# Side-chain substitutions in a minibinder against toxin YoeB

A phenylalanine sits among the polar and charged side chains of a helix in toxin YoeB from Flavobacteriaceae. It belongs to the site that a 73-residue minibinder covers with its second and third helices. All structures and binding effects described here are computed, and only experiments could confirm them.

Target sequence: MAQLKILWTETAILQRNYIFEYWIERNKSNTYAKKLNQKIKERTELLKQNPELGKKTEFKNTRAVSLGHYSILYQNYHSKIIISGF

Starting binder sequence: MRIEEAIRLLERLKRAIETADPSDFREILRLFNVATNIFLEVLREVKSEEDRERLTRAFDAVFEAFDAKLAEN

Predicted starting complex, target first:
């Protein structure tokens, strides 16, 4: 059986880029962006294996997994994990 | 922009990121932002699922190059 696919909304892509830009510019360093991206990859791999891992939120059909001071917001739509925000 | 041109540009941006000086994080970020903008602009106009997947794979390769470049620091 194929693994769930990860899809990213436009909003989530732009939010991720903004977070990378914010920390790289503020710190004049890649260090935090590198750690954050590693955690994002780890969390998305876990979601492929267990889409119910995140806590339910007040938003319809939307769950969240923690990412330090951020959260990954996602939805599970029939074999797809849709990353919708941070 | 047509999808074929976008894919070729993303491939060139991937290589530009791969060859960038790892300490030049402003240039690396600039190249990645350009790639992101091309991806999102073309994605809005692509209608077929196959073309969306092709475009997404090309952008994912850029993202992996960006991720790897961050790690070189």
């Amino acid at each position: 059986m194929a693994q769930l696919k990860i899809l990213w909304t436009e909003t989530a892509i732009l939010q991720r880029n903004y977070i990378f830009e914010y920390w790289i510019e503020r710190n004049k360093s890649n260090t935090y962006a590198k750690k954050l991206n590693q955690k994002i990859k780890e969390r998305t791999e876990l979601l492929k294996q267990n889409p119910e891992l995140g806590k339910k939120t007040e938003f319809k059909n939307t769950r969240a997994v923690s990412l330090g001071h951020y959260s990954i917001l996602y939805q599970n739509y029939h074999s797809k994990i849709i990353i919708s925000g941070f | 922009m047509r999808i074929e041109e976008a894919i070729r540009l993303l491939e060139r941006l991937k290589r530009a990121i791969e060859t960038a000086d790892p300490s030049d994080f402003r240039e690396i970020l600039r190249l990645f932002n350009v790639a992101t903008n091309i991806f999102l602009e073309v994605l809005r106009e692509v209608k077929s699922e196959e073309d969306r997947e092709r475009l997404t794979r090309a952008f994912d390769a850029v993202f992996e190059a960006f991720d790897a470049k961050l790690a070189e620091n």

Substitutions always refer to the binder. Each mutant is built on and compared with the current lead, which at first is the starting design.

## F32N and L70H

The F32N/L70H mutant will presumably bind far more weakly than the current lead. In the lead, F32 on helix 2 rests against target N17, and L70 on helix 3 against target N30, A33 and K34. The mutant cannot be placed reliably on the target, so its contacts are unknown. Making both hydrophobic side chains more polar may cost packing, but their effects cannot be separated.

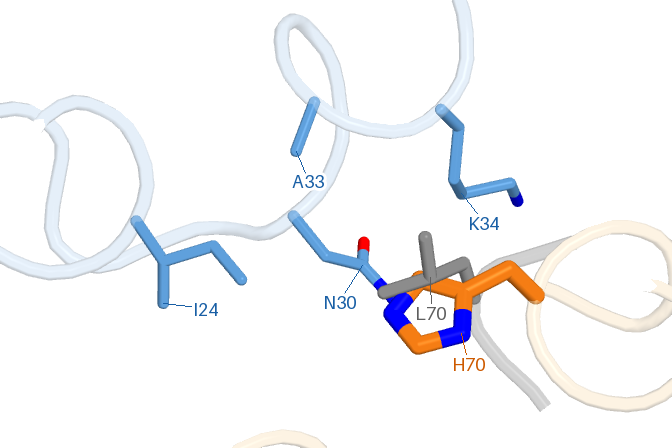
L70H is shown with the old side chain in gray, the new one in orange, and target I24, N30, A33 and K34 in blue. Only one of the repeated predictions is pictured each time, with dashes for its possible hydrogen bonds; a bond that most other predictions lack is treated as absent in the text.

## F25H and L70I

F25H with L70I is predicted to be affinity-reducing. F25 on helix 2 lies against target I24 and K28, and histidine offers a smaller, more polar ring. Isoleucine keeps position 70 hydrophobic but branches closer to the backbone, which helices tolerate less well. Either could matter, and there is no dependable model of the complex to decide between them.

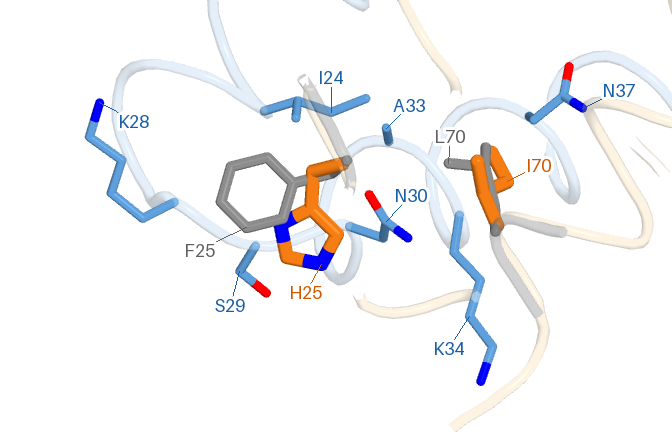
L70I and F25H are shown with target I24, K28, S29, N30, A33, K34 and N37.

## R44I and E53D

Compared with the current lead, the binder carrying R44I and E53D shows a large loss of computed affinity. R44 on helix 2 forms a salt bridge with target E10, as E53 on helix 3 does with target K5. Isoleucine has no charge, and aspartate keeps its charge on a shorter arm. Disrupted charge pairing is a plausible cause, although the mutant's binding mode is uncertain.

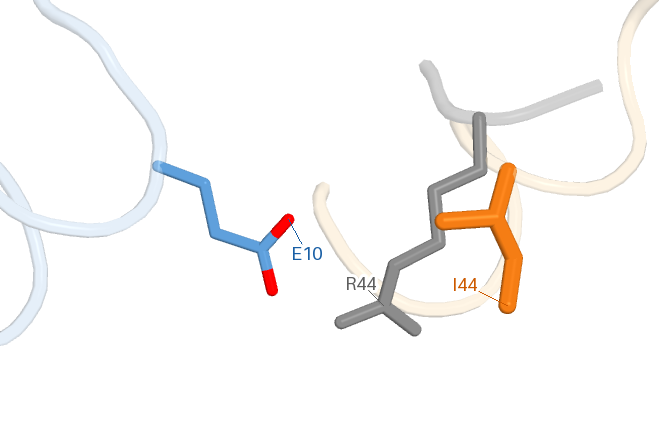
R44I is shown beside target E10.

## R26Q and D67N

The R26Q/D67N mutant is expected to bind much more weakly than the current lead. R26 on helix 2 pairs with target E25 while sitting near the like charge of target K28. D67 on helix 3 hydrogen-bonds to target N37 and pairs with target K41. Neutral amides cannot keep these salt bridges, which may explain the result, but no trustworthy complex emerges to check this.

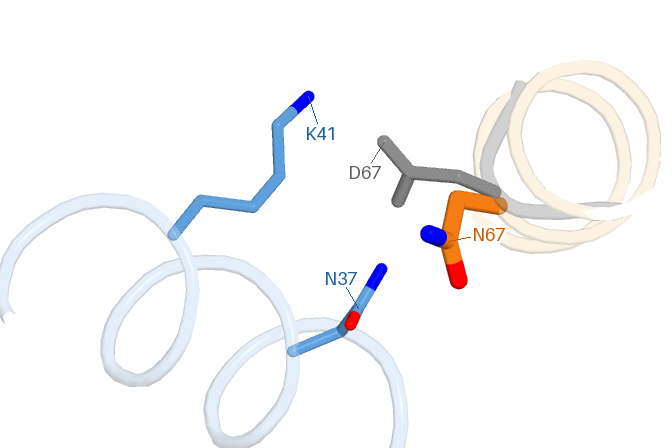
D67N is laid onto the earlier design's pose, near target N37 and K41.

## F63W and D67Q

F63W with D67Q is modelled as strongly affinity-enhancing, and this mutant becomes the current lead. On helix 3, F63 touches target R16 and N37, whereas W63 lies against R16 and F20, the phenylalanine of the site. Q67 gives up the salt bridge to target K41 but packs against K41 and N37, and its hydrogen bonding to N37 now includes a backbone interaction. Binder L70 also shifts from target N30, A33 and K34 to F20 and N37.

The larger ring and longer amide seem to seat helix 3 better around target F20 and N37, though neither substitution can be credited alone.

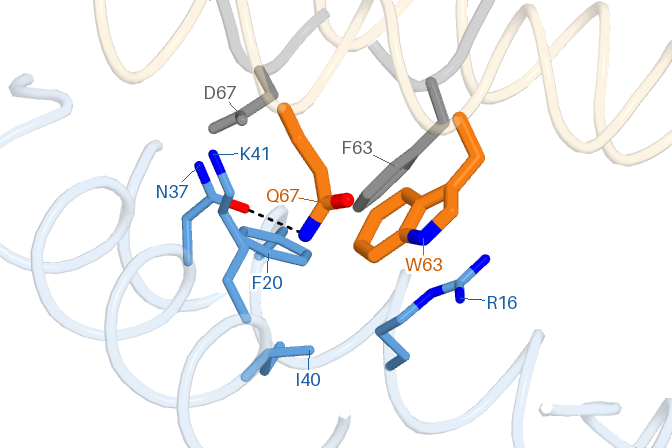
D67Q and F63W are shown with target R16, F20, N37, I40 and K41.

## F39M and R44L

Relative to the new lead, the binder with F39M and R44L shows a steep drop in predicted affinity. F39 on helix 2 covers target I13, and methionine replaces its rigid ring with a flexible chain. Leucine at 44 removes the charge that pairs with target E10. The mutant's position on the target is unresolved, and this pair alone does not show which change matters.

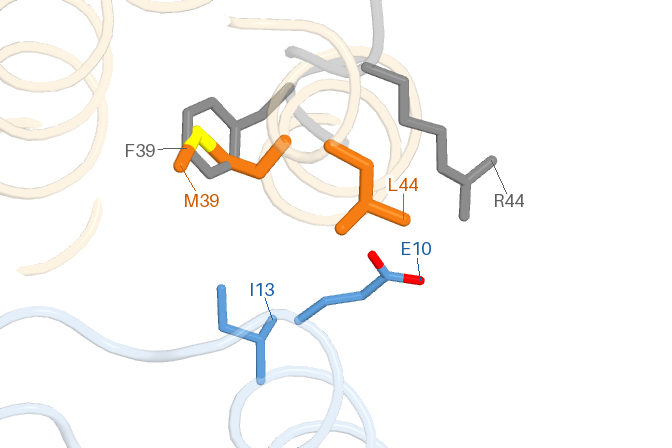
R44L and F39M are shown with target E10 and I13.

## R44L

The R44L mutant will presumably bind far more weakly than the current lead. It too lacks a reliable bound structure, but the likely cause is the missing salt bridge to target E10, whose carboxylate gains little from a hydrocarbon neighbour. R44L is enough to account for the previous result, so the effect of F39M remains open.

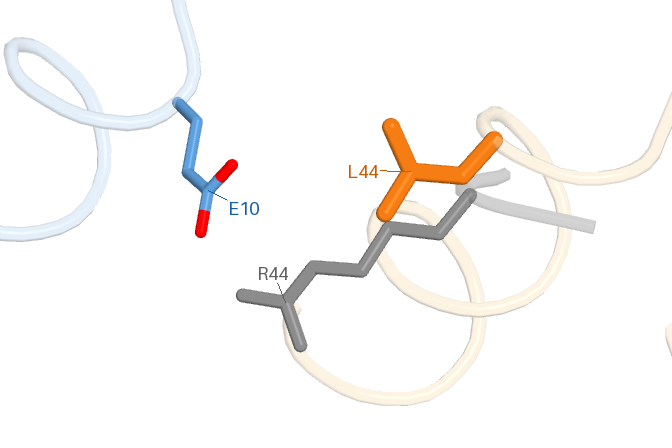
R44L is shown next to target E10.

## T36L and F59L

The prediction for T36L with F59L is strongly affinity-reducing. T36 on helix 2 hydrogen-bonds to target N17, while F59 on helix 3 only grazes target I13 and R16. Leucine at 36 adds bulk and has no hydroxyl to offer the asparagine. That makes it the more obvious suspect, but the new contacts are undetermined and F59L may contribute.

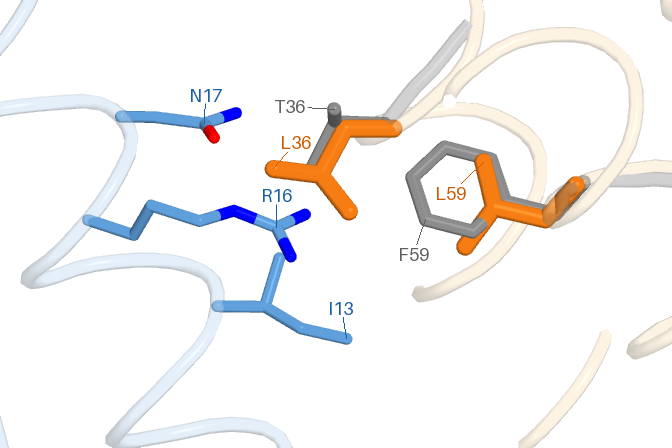
T36L and F59L are laid onto the earlier design's pose, with target I13, R16 and N17.

## F39M and Q67W

Against the current lead, the binder carrying F39M and Q67W shows a large loss of modelled affinity. It gives up both the ring that covers target I13 and the amide that bonds to target N37. Tryptophan may also be too bulky for the space beside target N37 and K41, though no credible complex is available to confirm this.

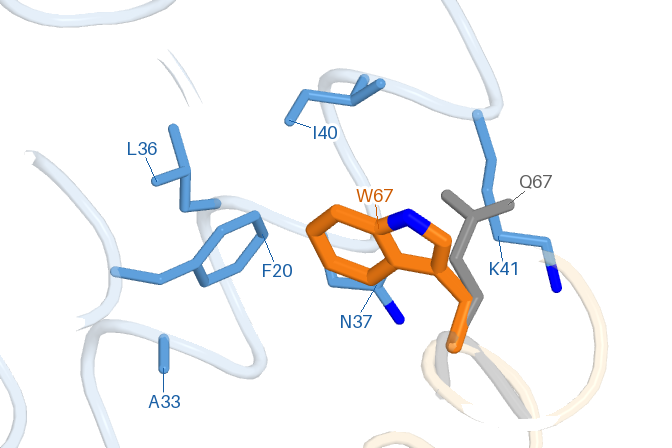
Q67W is laid onto the earlier design's pose, among target F20, A33, L36, N37, I40 and K41.

## R44I and F66L

Much weaker binding than the current lead's is expected of the R44I/F66L mutant. Target E10 again loses its positive partner, and helix 3 loses the F66 ring that rests on target F20. The new arrangement cannot be modelled with confidence. Since the other mutants lacking R44 fare similarly, this says little about leucine at 66.

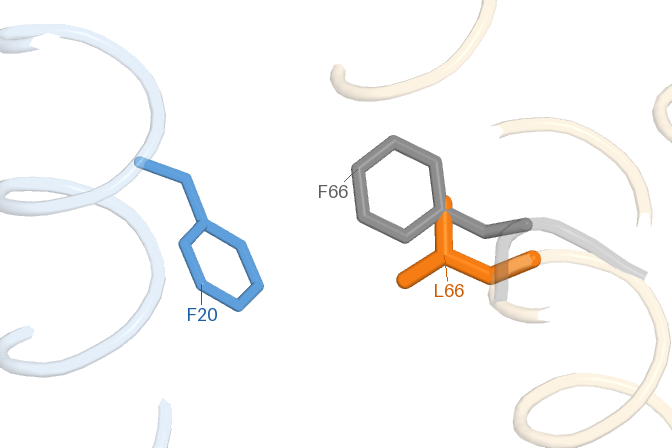
F66L is shown beside target F20.

## R26Y and T36Q

R26Y with T36Q is computed to be strongly affinity-reducing. Tyrosine cannot reproduce the salt bridge from binder R26 to target E25. Glutamine can form hydrogen bonds, but may be too long to meet target N17 as T36 does. Both explanations are inferred from the lead, because the mutant has no well-defined placement.

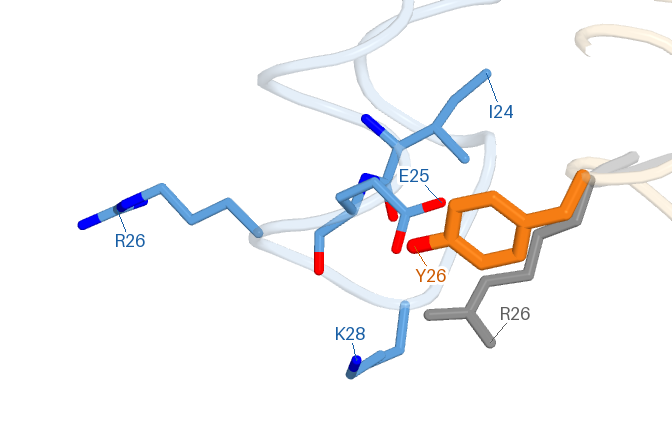
Binder R26Y is laid onto the earlier design's pose, with the target's I24, E25, R26 and K28.

## F32L and T36S

In comparison to the current lead, the binder carrying F32L and T36S shows a gain in predicted affinity, and both substitutions are carried forward. L32 still rests on target N17, and S36 preserves the hydrogen bond to it. Binder N33 now bonds to N17 as well, while F59 settles against target I13 and L70 regains target A33.

Both replacements are smaller but keep their hydrophobic or hydroxyl character. Together they may let helix 2 fit more closely around target N17.

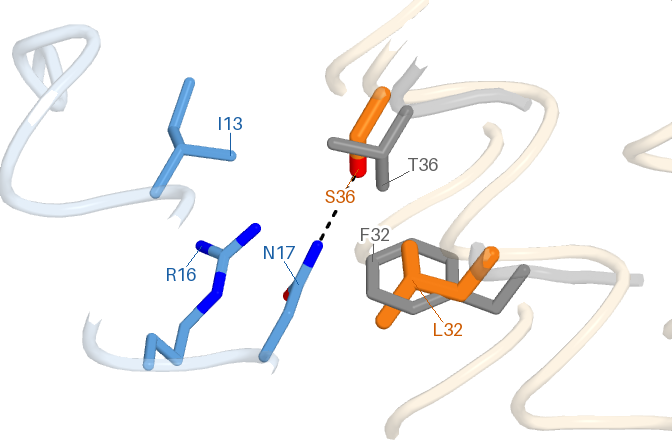
T36S and F32L are shown with target I13, R16 and N17.

## L29R and A71H

The L29R/A71H mutant will presumably bind far more weakly than the current lead. L29 on helix 2 nestles against target F20 and E21, whereas A71 on helix 3 hardly reaches target N37. Arginine could in principle pair with E21, but it would also bring a charge into the packing around F20. The bound geometry is uncertain, and the added bulk of histidine could share the blame.

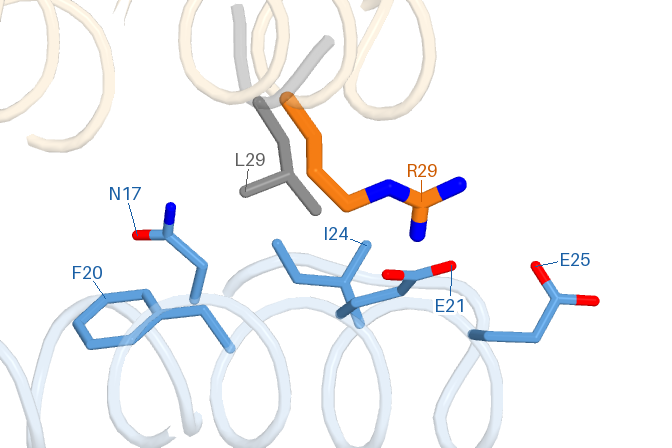
L29R is shown with target N17, F20, E21, I24 and E25.

## L70W

L70W is predicted to be roughly affinity-neutral, and the lead keeps leucine. Tryptophan retains the contacts with target F20, A33, K34 and N37 and extends to I24 and N30. Meanwhile, binder F25 loses its packing with target K28, and F59 with target I13. The gains and losses may cancel, so a broader footprint at one position need not improve the whole interface.

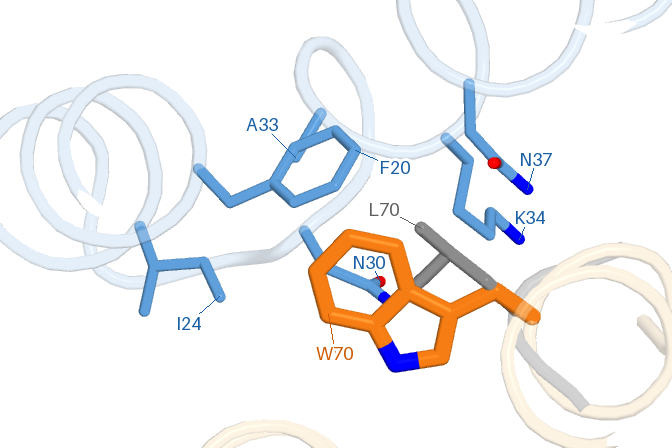
L70W is shown with target F20, I24, N30, A33, K34 and N37.

## F39Y

Compared with the current lead, the F39Y binder gains computed affinity and becomes the new lead. Tyrosine covers target I13 just as phenylalanine does. No new hydrogen bond appears for its hydroxyl, so the contacts do not explain the improvement.

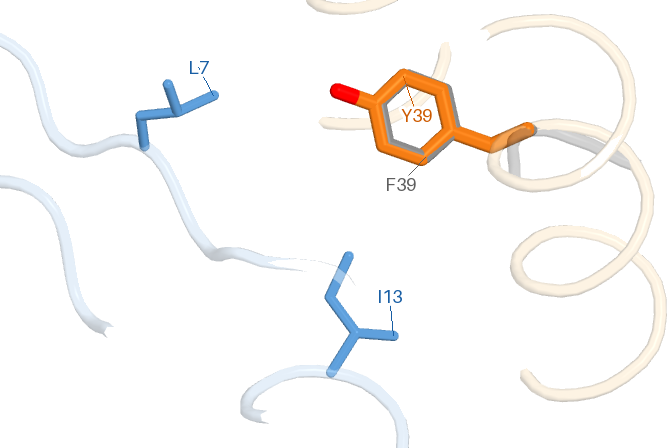
F39Y is shown with target L7 and I13.

## L29I and R57D

The L29I/R57D mutant is expected to bind more weakly than the current lead. I29 keeps target E21 but trades F20 for I24. On helix 3, R57 has no stable partner in the target, whereas D57 forms a salt bridge with target K5. Binder L70 picks up target N30, and target K28 loses both its packing with binder F25 and its closeness to the like charge of binder R26.

The lost contact with target F20 may outweigh the new salt bridge, although neither substitution is tested alone.

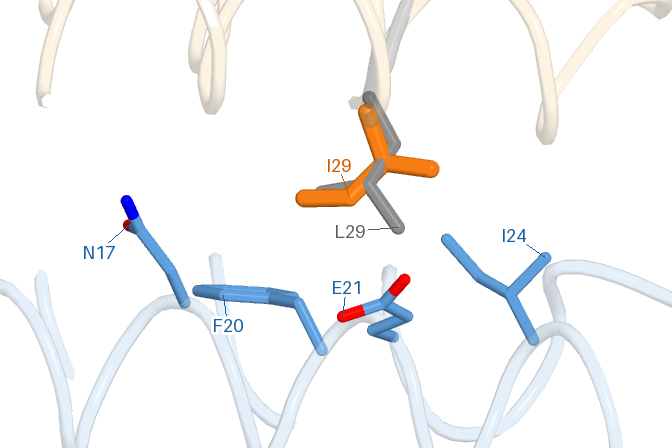
L29I is shown with target N17, F20, E21 and I24.

## N73Y

N73Y is modelled as affinity-reducing, so the lead keeps asparagine. This residue sits in the loop at the binder's C-terminus and only brushes target K34 with either side chain. The contacts offer no reason for the decline.

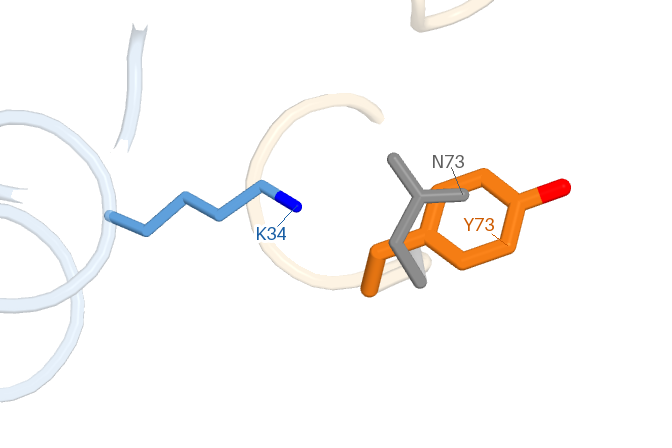
N73Y is shown near target K34.

## The resulting design

The best design combines F32L, T36S, F39Y, F63W and D67Q. It is predicted to bind far better than the starting design, and its interface is modelled with confidence.

Final binder sequence: MRIEEAIRLLERLKRAIETADPSDFREILRLLNVASNIYLEVLREVKSEEDRERLTRAFDAVWEAFQAKLAEN

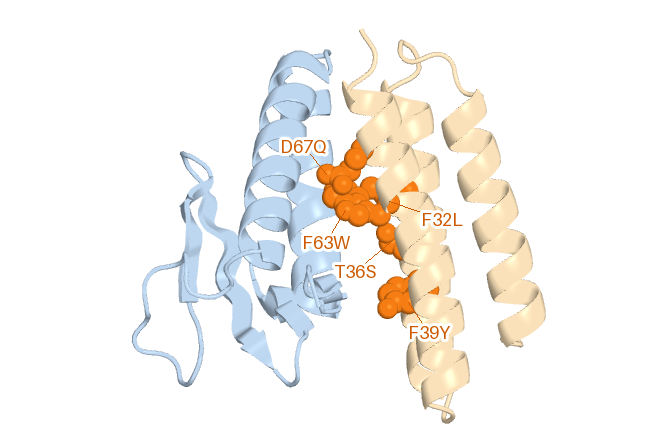
The whole final complex is shown with the target in pale blue, the binder in pale orange, and the side chains that differ from the start as orange spheres.

## What YoeB wants from a binder

The predictions favor hydrophobic packing around target F20, supplied by binder L29, W63, F66 and L70, with F25 covering target I24 nearby. They also favor neutral hydrogen-bond partners for the target's asparagines: binder N33 and a small hydroxyl at 36 for N17, with leucine alongside at 32, and glutamine at 67 for N37. Target I13 is covered by binder Y39, L40 and F59, with tyrosine preferred to phenylalanine at 39. Toward the ends of helix 2, arginines at 26 and 44 pair with target E25 and E10.

The clearest thing to avoid is a hydrophobic replacement for binder R44. Tyrosine at 73 is also disfavored, and tryptophan at 70 brings no predicted benefit. With less certainty, because the substitutions come in pairs, the predictions argue against neutralizing R26, replacing L29, enlarging position 36, putting tryptophan at 67, or making positions 25, 32 and 70 more polar.